Side-chain swaps in a minibinder against a MazF family protein

The target was a bacterial protein annotated as a MazF family transcriptional regulator.

Target sequence: MVSPAAGAVVLIPFPFSDLSQAKLRPALILADAGRGDWILCQITSKAYADPQAIPLTDSDFATGSLRVISYVRPGKLFTANRGLMVAKVGRLRVDAFKQVIEAVISIFQKSLRGM

Starting binder, 94 residues: DDSLEKKYGLKITRKQYKRAGRIAKKGYKEFKKEYGVSKELAQQFAEYIFALLAVLIGEGPSALKVAKEYVKNEFPKYFPSFSDFLKFVKRLMQ

The predicted pose of the binder on its target:
């Protein structure tokens, strides 16, 4: 099992409808949520016309890489327990991680301003 | 196929990966059938079975400590002991 940390990129299961083609997908660990739960951000191979998608290249990694061009989607947050984390494939450089965190914060700040 | 090692450096063969997926699919069906749980909970269980099998293949039995904690926290109503969980998983693998 992985030792999770903020900025780590991990593989987690992402099921298809019948699980016969279940796949491991990368996700970025953002924050500890307690009790072995972590807040993550989805990583995909396509931007999906998402204006908030942040491209990741090998230069954004302090260690490891995804070996393909990928996108972090700051609006696709989810929670997962460390027991679902199959492997650590790398860790982002601090400046790349900060960019993602600031994008996530910006999403929440827009909500606060409308209150 | 063998792209997982090329993409991510995982030490899991394509055959092992597909077998873990089939066992996870059976886990979805059997957990839902035996305990009458929601689709969402059955899917969470199956995802965990897949992840656990993938880690056991790659890292061996050291993964069991985290597994015991996870099962206790997420499925206590269905598996009062870790032994109960392991018996269930053994049936899935048959």

The site on the target was largely hydrophobic. Strands supplied L11, P13, P15, A22, L24 and V86, a helical stretch supplied G83 and L84, and loops added M1, L19 and R67. The binder met this surface with four helices, chiefly the third. Each mutant was compared with the current lead, the best design so far, which was initially the starting binder. All structures and outcomes came from computation, and none was measured in the laboratory.

The first mutant, K25->Q in helix 2, was predicted to bind about as well as the start. Lysine had only grazed target D18 and L19, whereas glutamine hydrogen-bonded to the L19 backbone. A new hydrogen bond can be worth little when both partners must give up water to form it.

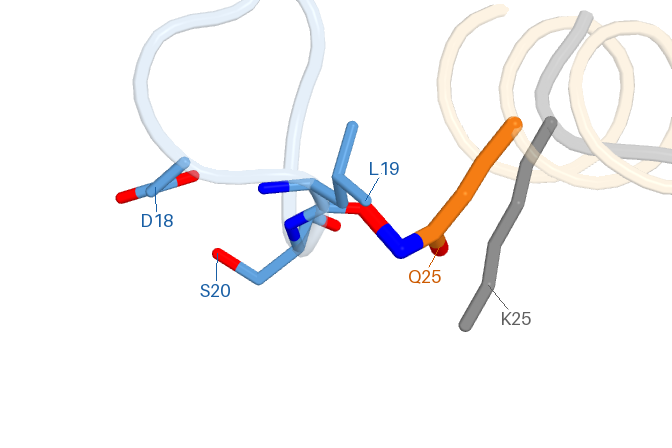
K25->Q near target D18, L19 and S20, with the old side chain gray, the new one orange and target residues blue. The close-ups each come from a single predicted structure, whose polar contacts are dashed; a bond that most other predictions lack is treated as absent in the text.

With Y48->I in helix 3, the modelled interaction hardly changed. Tyrosine had rested against target G83 and L84. Isoleucine kept only L84, which binder Y70 now also reached, perhaps offsetting the missing ring.

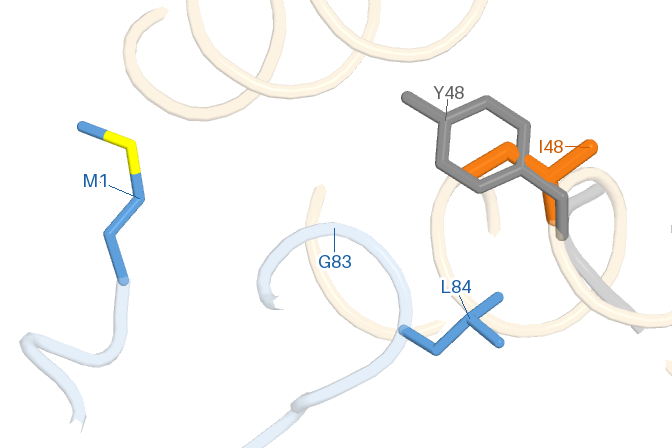
Y48->I beside target M1, G83 and L84.

K7->L in helix 1 also left predicted binding about level. Lysine had skimmed target S65, L66 and R67, while leucine settled against V68. Alongside that gain, binder E5 lost its backbone hydrogen bond to target R67.

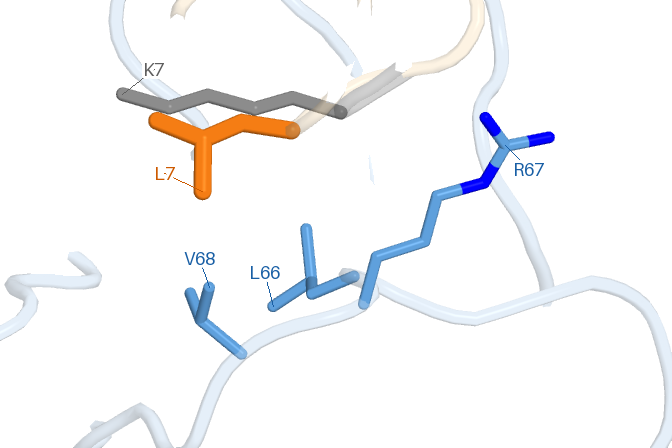
K7->L with target L66, R67 and V68.

The swap E47->F in helix 3 made no appreciable difference to predicted binding. The ring kept glutamate's contacts with target P13 and P15 and added L19, so wider contact alone was not enough.

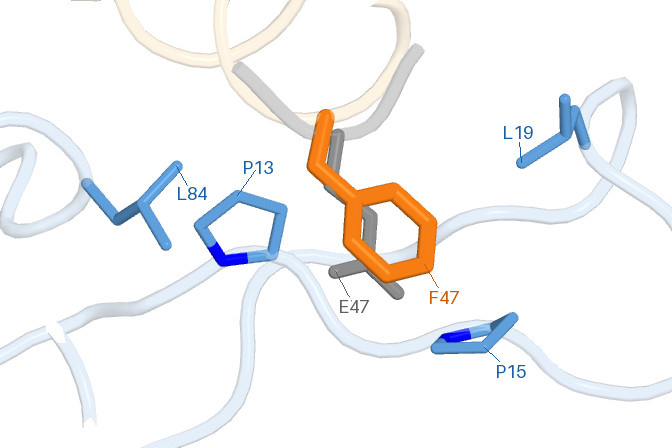
E47->F among target P13, P15, L19 and L84.

For Y17->F in helix 2, the modelled interaction stayed much the same. Removing the hydroxyl cost hydrogen bonds to the backbone of target A22 and L24. The ring, however, lay against A22, K23 and L24, and binder F50 picked up target F16, which may have compensated.

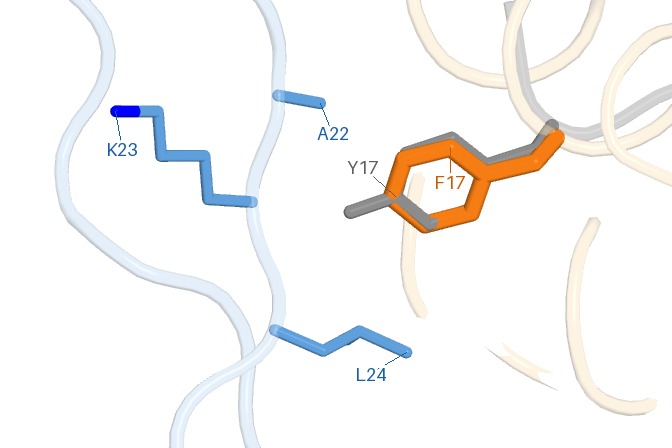
Y17->F beside target A22, K23 and L24.

Y48->Q was predicted to diminish binding. The mutant could not be placed reliably on the target, so its contacts were unknown. Since isoleucine had been tolerated, polar glutamine probably lacked the hydrophobic surface that tyrosine had offered target L84.

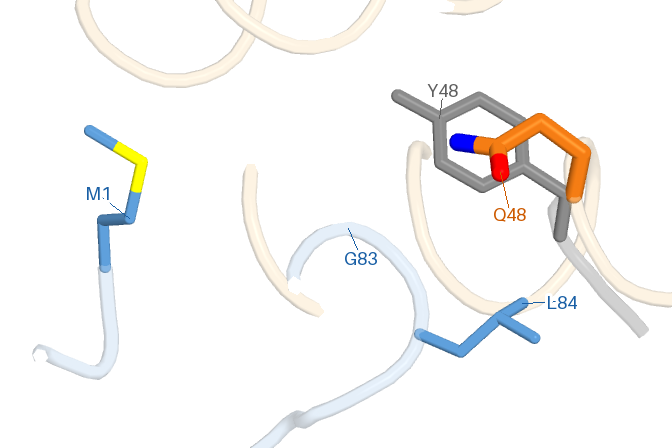
Y48->Q with target M1, G83 and L84.

The K7->M mutant was predicted to bind neither better nor worse. Like lysine, methionine only brushed target R67, and elsewhere binder E47 lost contact with target P13. The starting binder remained the current lead.

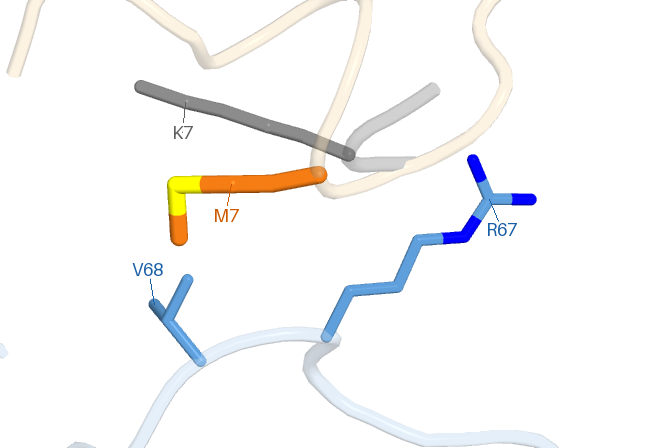
K7->M near target R67 and V68.

With E47->M, the modelled interaction got stronger, and this mutant became the current lead. Methionine retained target P13 and P15 and extended to F14 and A22. Removing a charge from this nonpolar patch plausibly helped, but phenylalanine had done that without benefit, suggesting that methionine's flexible shape mattered too.

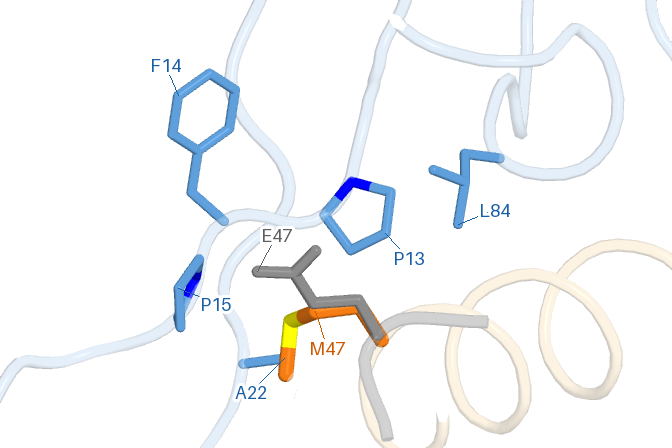
E47->M among target P13, F14, P15, A22 and L84.

A51->M, one helical turn along, was predicted to bind far worse. Alanine had sat against target P13 and L84, and no dependable arrangement of the complex emerged with methionine. The likely cause was crowding: where a methyl group already reaches the target, a long side chain may have nowhere to go.

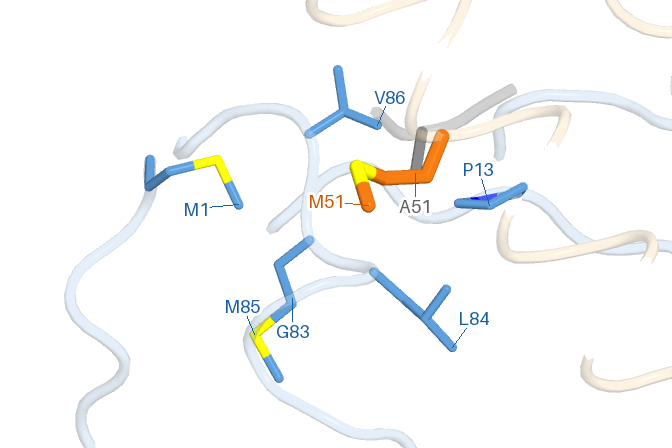
A51->M with nearby target residues, including P13 and L84.

The modelled interaction got weaker with M47->G, and the mutant's placement was uncertain. Glycine has no side chain to replace methionine's contacts with target P13, F14, P15 and A22, and it also tends to destabilize helices. Either effect could have contributed.

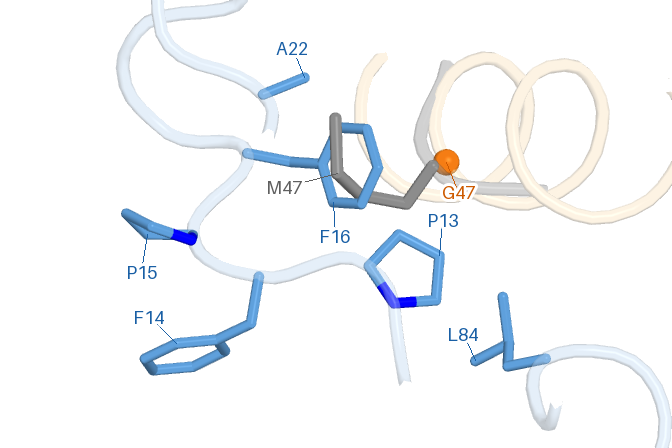
M47->G with target P13 through F16, A22 and L84.

E59->L in helix 3 was predicted to bind worse than the current lead. Glutamate had hydrogen-bonded to the backbone of target M1, which a leucine side chain cannot do. That loss was a plausible cause, though there was no trustworthy structure of the mutant complex to confirm it.

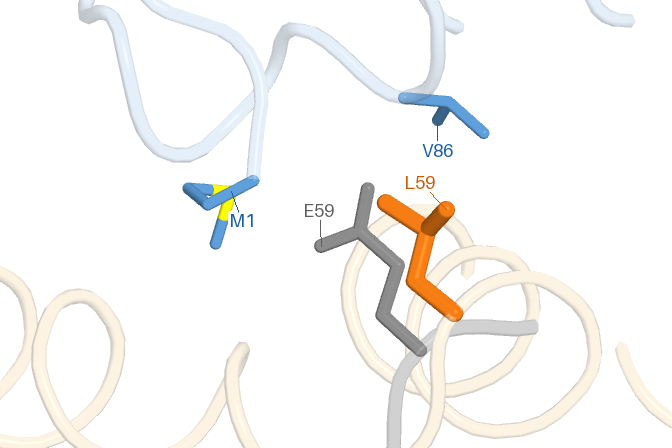
E59->L near target M1 and V86.

After V55->L, also in helix 3, predicted binding was essentially unchanged. Valine had touched target M1 and V86, and leucine kept only V86. The extra hydrophobic bulk brought no evident benefit and was not carried forward.

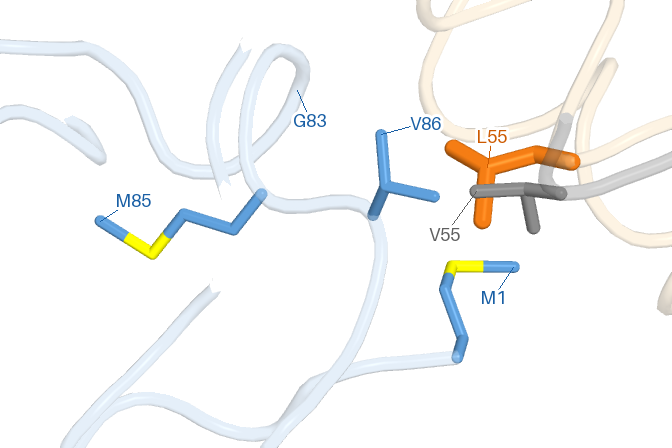
V55->L beside target M1, G83, M85 and V86.

At the same position, V55->K was predicted to boost binding, and it joined M47 in the current lead. Lysine gave up target M1 but stayed against V86 and hydrogen-bonded to the G83 backbone. Its hydrocarbon stem apparently served as a nonpolar contact, while its amino group supplied a bond that neither valine nor leucine could.

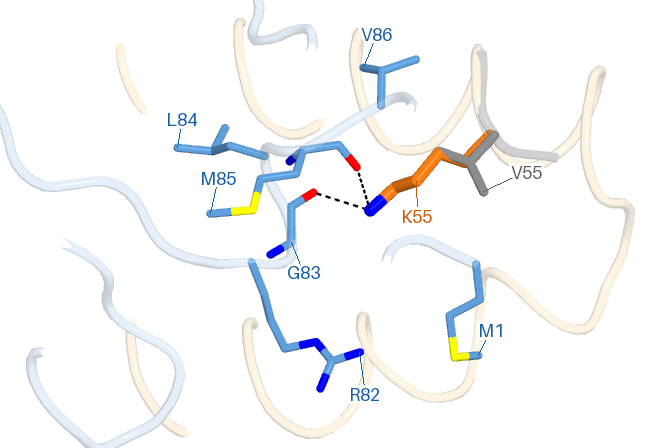
V55->K with target M1 and R82 through V86.

The Y48->F mutant was predicted to bind better and became the current lead. Phenylalanine touched target G83 and L84 more lightly than tyrosine had, while binder Y70 gained target L84 and binder A54 eased away from target V86. These contacts did not clearly explain the gain, although shedding a hydroxyl fitted the nonpolar preference suggested by the isoleucine and glutamine mutants.

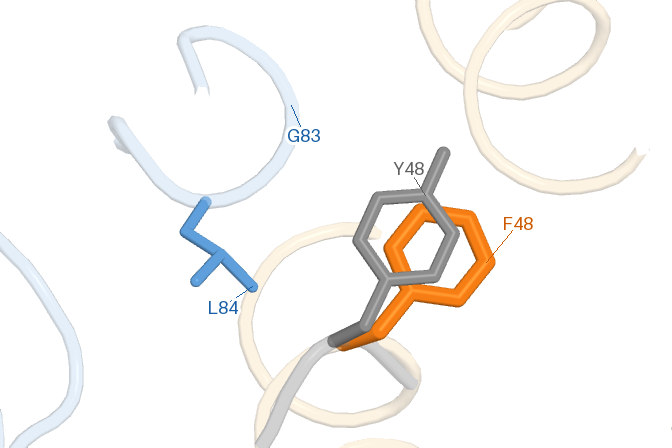
Y48->F beside target G83 and L84.

Y17->F, repeated on this newer background, again left the modelled interaction about as strong as before. The ring stayed on target L24 but lost the hydrogen bond to its backbone. Binder M47 gained target L84, and binder E59 replaced V66 against target M1. Meanwhile, binder K6 lost its backbone hydrogen bond to target R67, and binder E74 came near the like charge of target D37. Gains and losses seemed to cancel, and tyrosine stayed.

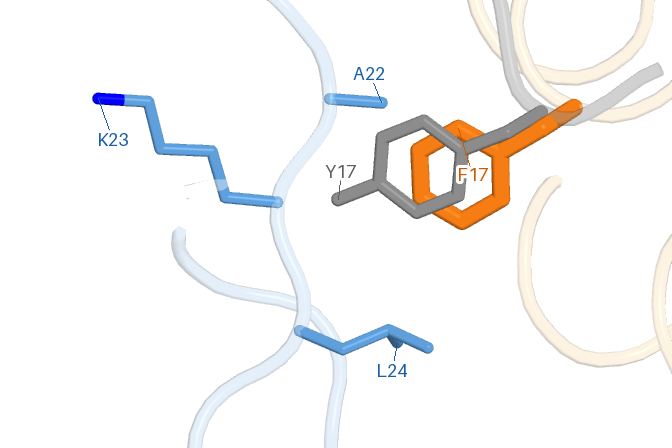
Y17->F with target A22, K23 and L24.

A54->L in helix 3 was predicted to boost binding and was kept. Alanine had made only glancing contact with target V86, whereas leucine reached target L24. Binder F50 also gained target K23 and binder E59 settled against target M1, although binder K55 lost a hydrogen bond to the backbone of target M85. Unlike position 51, this alanine apparently bordered space that a larger side chain could fill.

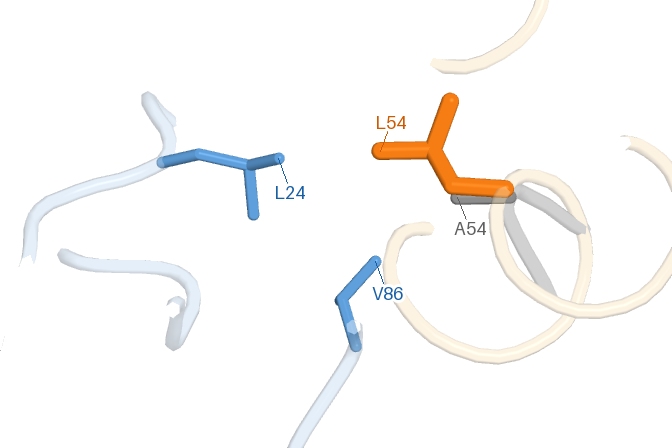
A54->L with target L24 and V86.

The best design overall combined E47->M, Y48->F, A54->L and V55->K, all in helix 3. It was predicted to bind far better than the start, and its interface was modelled with confidence.

Final sequence: DDSLEKKYGLKITRKQYKRAGRIAKKGYKEFKKEYGVSKELAQQFAMFIFALLLKLIGEGPSALKVAKEYVKNEFPKYFPSFSDFLKFVKRLMQ

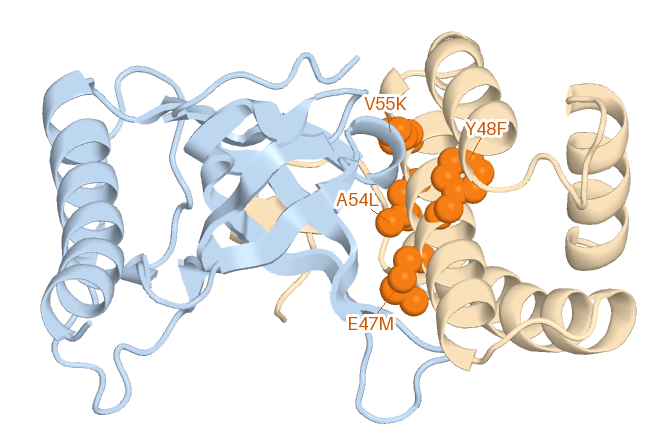
The final complex, with the target pale blue, the binder pale orange and side chains that differ from the start as orange spheres.

Taken together, the predictions favored a binder whose third helix presented a closely fitted hydrophobic face. That meant flexible methionine at 47 against target P13, P15 and A22, a nonpolar residue at 48 against target L84, preferably phenylalanine, small alanine at 51, and larger leucine at 54 against target L24. Binder F50, never varied, lay within this face. Further along, the predictions favored side chains able to hydrogen-bond to the target backbone: lysine at 55 for G83 and glutamate at 59 for M1.

Outside that helix, binder Y8, Y28 and Y70 made contacts whose importance went untested, position 17 accepted either tyrosine or phenylalanine, and the swaps at 7 and 25 mattered little. The predictions disfavored glycine at 47, polar glutamine at 48, nonpolar leucine at 59 and, most strongly, the bulk of methionine at 51.